# Designing a minibinder for a DUF3558 domain-containing protein

The target was a DUF3558 domain-containing protein from Vulcanimicrobiota bacterium.

Target sequence: MMRRIAGLLALLLSACTPPSPAPKDWHAIAGETDAWSSGSGTRLQEYRLTATPFSGGLQDLASQVTIDVLTRHRGARLEGSTPLQSCPGAAGVARFRLPGERRLDEAFSVRRGHAVRVTYVHPAGITGDPAALEAMKSSLCALTAGVPNQ

Starting binder: RRRRSRAIDEAFERFFSSDEALEKFMRSLEGMSRDELREILEMILNYLRRQQEKRRKKDEEDSPEAWIIFQRALRVIAALQDLIEKKEREQQ

Predicted starting complex, target first:
Amino acid sequence: MMRRIAGLLALLLSACTPPSPAPKDWHAIAGETDAWSSGSGTRLQEYRLTATPFSGGLQDLASQVTIDVLTRHRGARLEGSTPLQSCPGAAGVARFRLPGERRLDEAFSVRRGHAVRVTYVHPAGITGDPAALEAMKSSLCALTAGVPNQ
Amino acid sequence: RRRRSRAIDEAFERFFSSDEALEKFMRSLEGMSRDELREILEMILNYLRRQQEKRRKKDEEDSPEAWIIFQRALRVIAALQDLIEKKEREQQ
Repeated sequence: MMRRIAGLLALLLSACTPPSPAPKDWHAIAGETDAWSSGSGTRLQEYRLTATPFSGGLQDLASQVTIDVLTRHRGARLEGSTPLQSCPGAAGVARFRLPGERRLDEAFSVRRGHAVRVTYVHPAGITGDPAALEAMKSSLCALTAGVPNQ
Repeated sequence: RRRRSRAIDEAFERFFSSDEALEKFMRSLEGMSRDELREILEMILNYLRRQQEKRRKKDEEDSPEAWIIFQRALRVIAALQDLIEKKEREQQ
């Protein structure tokens, strides 16, 4: 039996499920759920997707994510909070400068009683890896209410 | 739990009640030490967290007043961060 078969079945079921929410060609971070990375050292990029129970609107969530990031990341500076360009009526993004020439983009939406959040940490010198931006659009815009697309 | 947190919340509500009160509060920060500024920053973040939790527990909609207070608090946070960075450079 059965550990290897269970492991194989889990892998096979993953292959039969909807496409991964991961940025294309990024690598799963060992020991973490729905977290991926690309690059290394000063070029390291990290992408994390979470969904947690939440009762409130998009503006409430915007405030919560701003407070959370400022609390968790000593030295983080809020640079702006705007609608997410790919789905401006359904999702938002708060952008932060971090110490060490890095940035954190927290993108978020509210769907079916859940806060769906993407935390994207990247070097300050890039505007955003296309793979991360497309994954963000797919996870946040497709999950928002009023969009019939999966 | 903390009798102090209620008094702190009432003080911050007063400071964030108008642009005039906000400006007076921000001027008072200029004389504070780096460590005092960091304590104020933490107190504001804790205040904002408590206010958001309180509204969720009462199932209240965000009001325009709550949004204005939040925006004013963000301006103070940015000013605190500027002052802390300035004091850090002065220690070099």

All structures and changes in binding described here were computed, and none was checked by experiment.

## The binder's third helix and nearby positions

The first design combined p.Arg49Tyr, p.Ala78Leu and p.Asp82Met, for a large predicted loss. In the parent, Arg49 on the binder's third helix hydrogen-bonded to target Thr71. On the fourth helix, Ala78 grazed target Arg77 and Asp82 formed a salt bridge with it. Methionine cannot supply that charge pairing, but the mutant had no reliable pose, and no single mutation could be blamed.

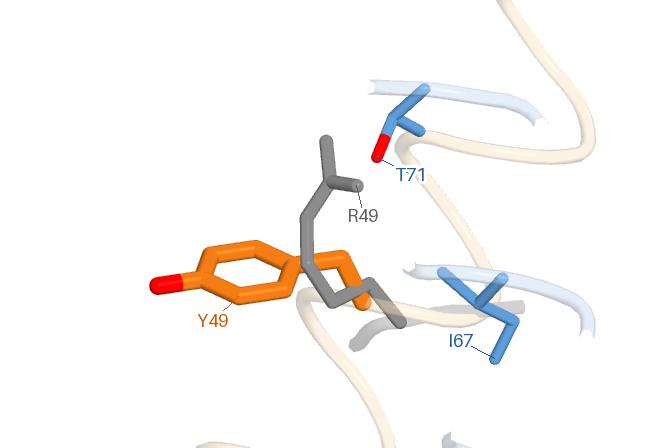
The p.Arg49Tyr site with target Ile67 and Thr71, showing the old side chain in gray, the new one in orange and target residues in blue. Dashes in these pictures mark polar contacts in a single prediction; the discussion ignores those that don't recur across predictions.

With p.Glu53Lys, the binder came out far behind in the prediction. Glu53, on the third helix, had no lasting contact with the target, yet reversing its charge left the binding pose uncertain. The contacts did not explain why.

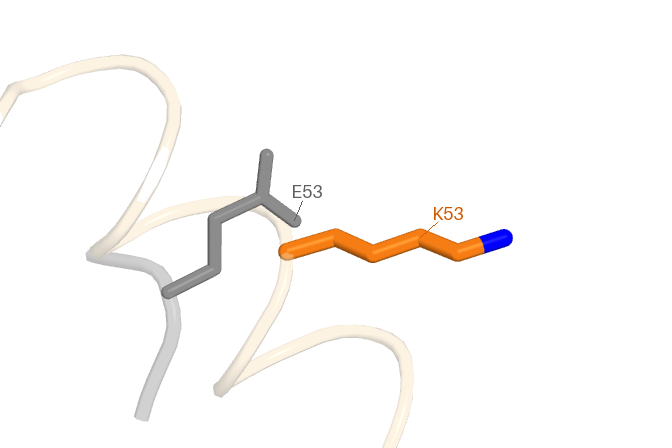
The p.Glu53Lys site, with no target residue near enough to draw.

Predicted binding was essentially unchanged by p.Leu41Tyr. The longer tyrosine brushed target Leu70 and Ala76, where leucine had made no steady contact, while binder Gln81 lost its hydrogen bond to target Arg77. The parent was retained.

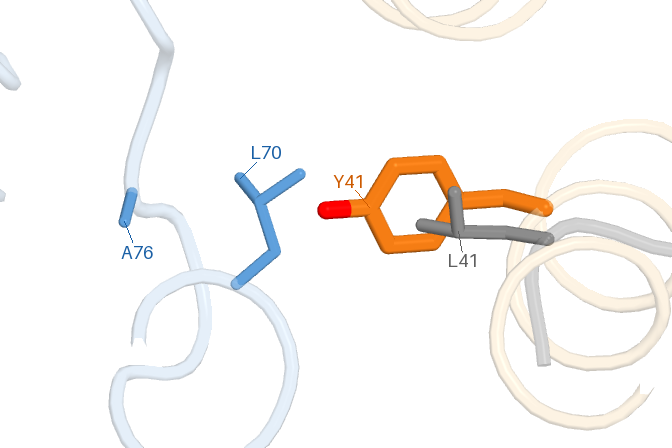
The p.Leu41Tyr site with target Leu70 and Ala76.

The p.Gln52Phe design was predicted to bind far worse and had no dependable pose. Binder Gln52 had hydrogen-bonded to the backbone of target Asp60 and rested against Gln64. A bulky ring lacking the amide probably suited this polar stretch of target helix poorly.

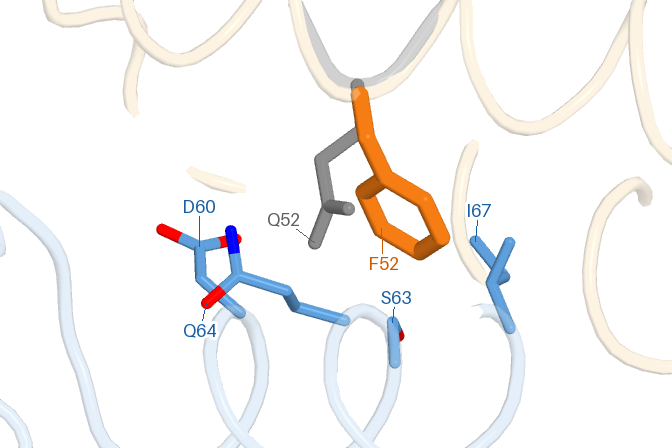
The p.Gln52Phe variant laid onto the parent's pose, with target Asp60, Ser63, Gln64 and Ile67.

## The inner face of the fourth helix

Next, p.Ala78Phe gave a predicted loss. Where alanine had only grazed target Arg77, phenylalanine packed against Arg77 and Leu78 in the target's strand. However, binder Leu74 lost its own contact with that leucine, suggesting that the rigid ring gained its place at a neighbor's expense.

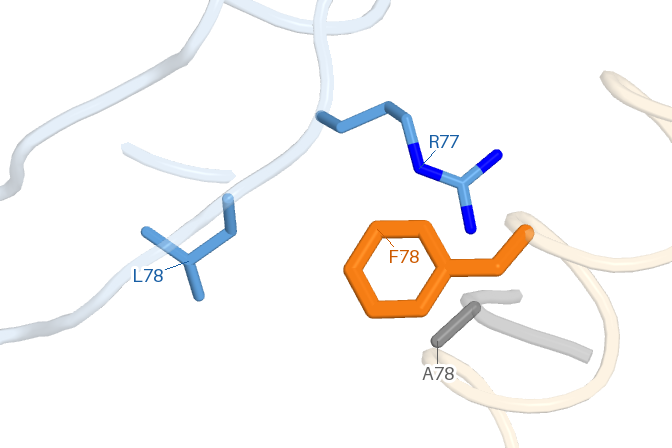
The p.Ala78Phe site with target Arg77 and Leu78.

A large predicted loss followed p.Phe70Thr. Binder Phe70 had lain against Ser63, Thr66 and Ile67 of the target helix, whereas the small threonine only skimmed Gln59 and Ser63. Some contacts formed elsewhere, but binder Leu45 and Ile77 both let go of target Leu70. The ring seemed to help seat the wider interface.

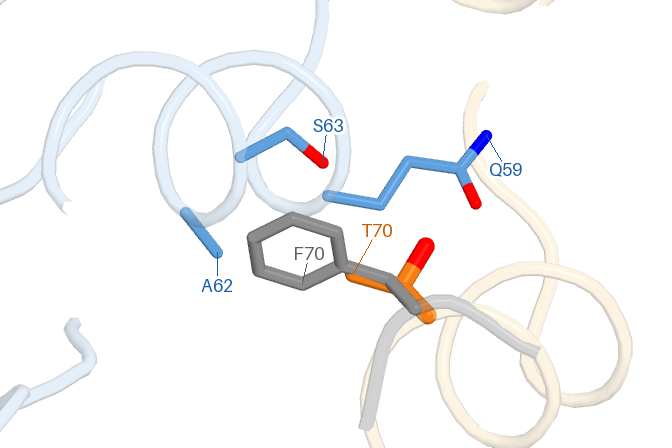
The p.Phe70Thr site with target Gln59, Ala62 and Ser63, the old binder laid onto the new pose.

The p.Phe70Trp design also finished far behind the parent in the prediction. Tryptophan touched the same target residues as phenylalanine, so the contacts offered no explanation. The site may have needed a particular ring shape.

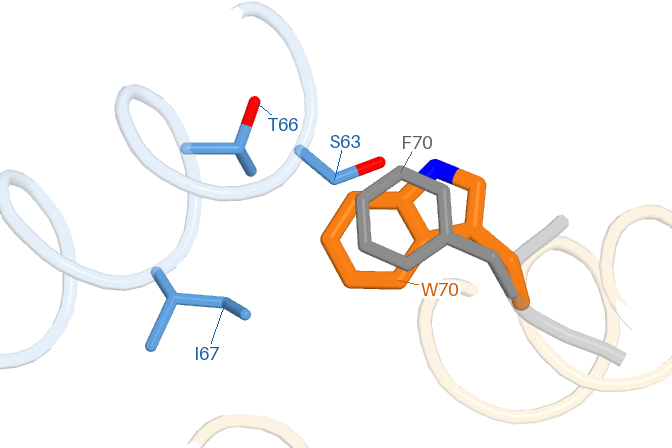
The p.Phe70Trp site with target Ser63, Thr66 and Ile67.

## Around target Gln59 and the preceding loop

Together, p.Asp19Glu, p.Arg27Lys and p.Ala66Ser produced a predicted gain, and this design became the parent. Positions 19 and 27, on the binder's second helix, stayed clear of the target. Ala66 on the fourth helix had also lacked steady contact, but serine hydrogen-bonded to target Gln59 through both backbone and side chain.

The interface adjusted too: binder Arg56 gained a hydrogen bond to target Ser55, and Gln52 traded its hydrogen bond to target Asp60 for packing. The serine's small hydroxyl was a plausible contributor, though it was never tested alone.

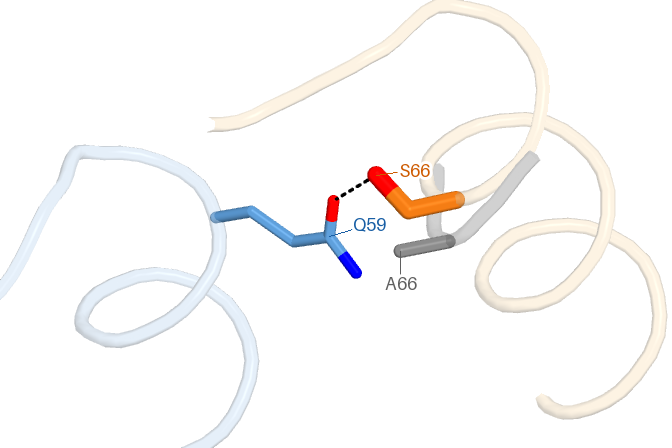
The p.Ala66Ser site with target Gln59, the old binder laid onto the new pose.

Adding p.Arg34Leu put the design ahead in the prediction, and it was carried forward. Neither residue at this third-helix position steadily touched the target. Elsewhere, binder Arg56 settled against target Phe54 and Asp60, and Trp67 against target Thr82. The effect was presumably indirect, by a route the contacts did not reveal.

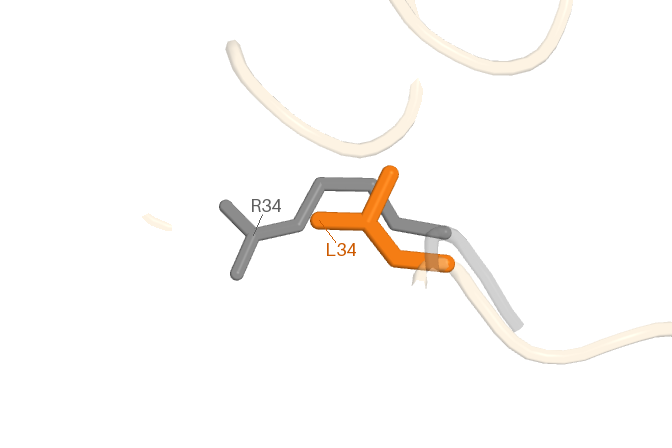
The p.Arg34Leu site, with no target residue within drawing distance.

The design carrying p.Phe12Tyr, p.Gln52Ile and p.Arg56Lys was predicted to bind much worse. Position 12, on the binder's first helix, remained out of contact. Ile52 kept glutamine's packing against target Asp60 and Ser63 and added Gln64, but placed a nonpolar group on a polar surface. Arg56 had packed against target Phe54, Ser55 and Asp60 and hydrogen-bonded to Ser55, while lysine merely grazed Ser55 and Gly56. Binder Ser66 also lost a hydrogen bond to target Gln59. The mutations' separate effects could not be resolved here.

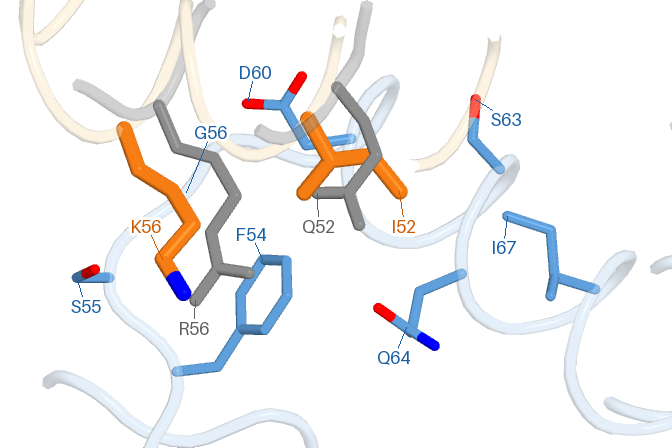
The p.Arg56Lys and p.Gln52Ile sites with target residues including Phe54, Ser55, Asp60 and Ser63.

## Along the target's strand and helix

The prediction put p.Leu74Thr far behind. Binder Leu74 had spanned target Leu78 and Ser81, but threonine reached only Leu78, and binder Arg56 lost its packing on target Phe54, Ser55 and Asp60. A shorter, more polar side chain probably filled this space too poorly to hold the arrangement.

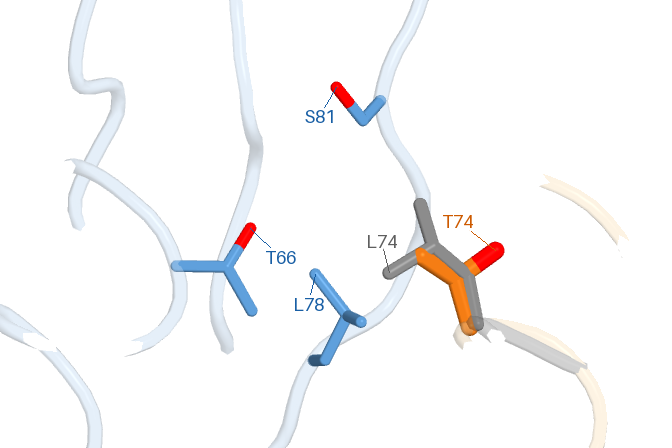
The p.Leu74Thr site with target Thr66, Leu78 and Ser81.

Combining p.Arg49Pro, p.Ser63Asn and p.Phe70Tyr brought a large predicted loss. The pose shifted, with Pro49 meeting target Thr71 where arginine had packed on Ile67. Asn63, in a binder loop, lost serine's faint contact with target Gln59. Tyr70 lay against target Ile67 instead of Ala62, Ser63 and Ser81, and the salt bridge from binder Arg55 to target Asp60 disappeared. Proline tends to disrupt helices and tyrosine adds a hydroxyl to accommodate, so either could have contributed.

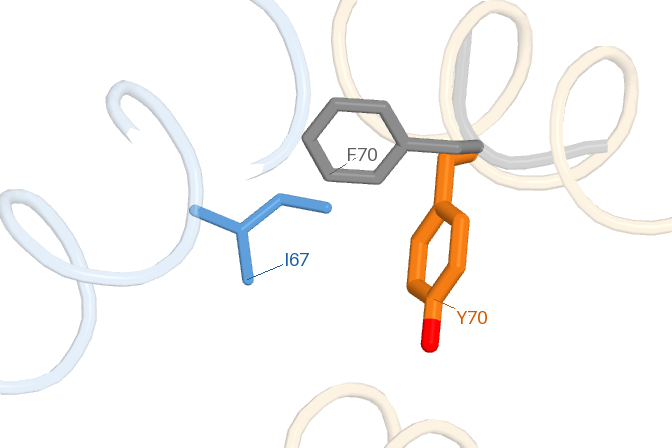
The p.Phe70Tyr site with target Ile67, the old binder laid onto the new pose.

For p.Gln81Glu, predicted binding was far worse, and no trustworthy pose emerged. Binder Gln81 had packed on target Arg77 and hydrogen-bonded to the backbone of Ala76 and Leu78. Glutamate has nearly the same shape but cannot donate hydrogen bonds to backbone carbonyls, which likely mattered more than any attraction to the arginine.

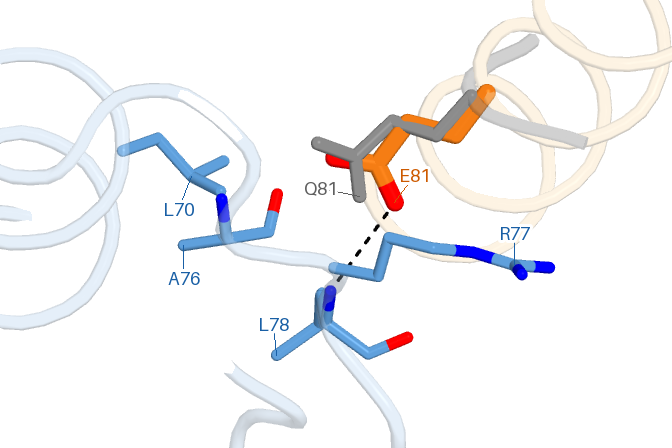
The p.Gln81Glu site with target Leu70, Ala76, Arg77 and Leu78.

The p.Ala78Met design was predicted to bind better and became the parent. Alanine had only brushed target Leu78, whereas methionine packed against Leu78 and Glu79, although binder Trp67 lost contact with target Pro83. Unlike phenylalanine in an earlier parent, methionine left binder Leu74's packing intact, perhaps because its flexible chain could follow the strand.

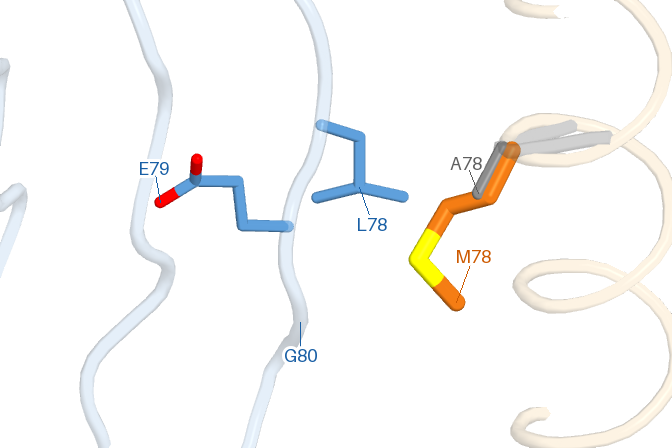
The p.Ala78Met site with target Leu78, Glu79 and Gly80.

## The end of the third helix

With p.Lys24Ala, p.Arg56Lys and p.Asp59Gly, the design came out about level in the prediction, so the parent stayed. Binder positions 24 and 59 made no steady target contact before or after. Lys56 packed on target Gly56 and Asp60, giving up arginine's contacts with Phe54 and Ser55. Lysine therefore seemed tolerable, which cast suspicion on p.Gln52Ile in the earlier combination without proving it responsible.

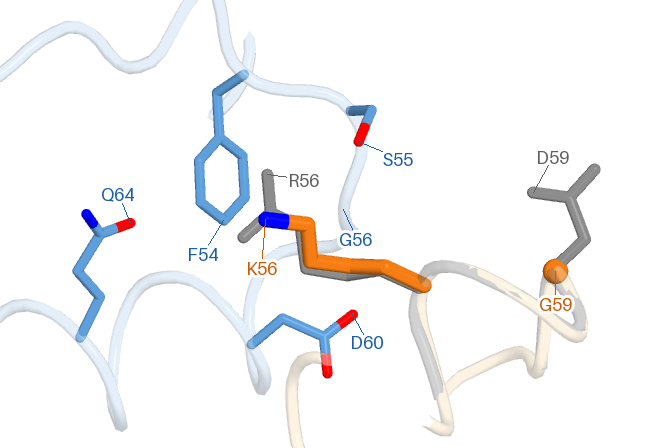
The p.Arg56Lys and p.Asp59Gly sites with target Phe54, Ser55, Gly56, Asp60 and Gln64.

## What this target wants from a binder

The best design carried p.Asp19Glu, p.Arg27Lys, p.Arg34Leu, p.Ala66Ser and p.Ala78Met. It was predicted to bind far better than the starting binder, with a confidently modelled interface.

Final binder: RRRRSRAIDEAFERFFSSEEALEKFMKSLEGMSLDELREILEMILNYLRRQQEKRRKKDEEDSPESWIIFQRALRVIMALQDLIEKKEREQQ

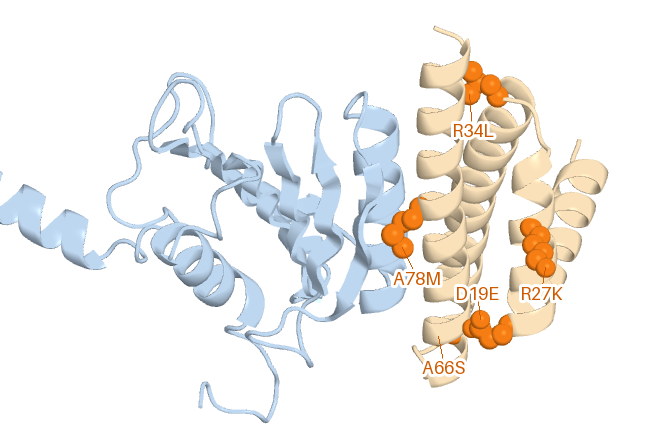
The final complex, with the target in pale blue, the binder in pale orange and side chains that differ from the start as orange spheres.

The predictions favored a nonpolar center on the binder: Phe70 against the target helix, with Leu74 and flexible Met78 along the strand at target Leu78. Binder Leu45, Leu48 and Ile77 added further packing.

Around that center, they favored polar side chains. Binder Gln81 bonded to the target backbone, Gln52 lay beside target Asp60, and Ser66, introduced with other mutations, bonded to target Gln59. Salt bridges joined binder Arg55 to target Asp60, and binder Asp82 and Glu85 to target Arg77. Binder position 56 appeared to accept arginine or lysine.

The predictions argued against shrinking or enlarging Phe70, shortening Leu74, placing phenylalanine at 52 or 78, or making position 81 acidic. They also favored Glu53 over lysine and Leu34 over arginine, so even binder positions without steady target contact deserved care.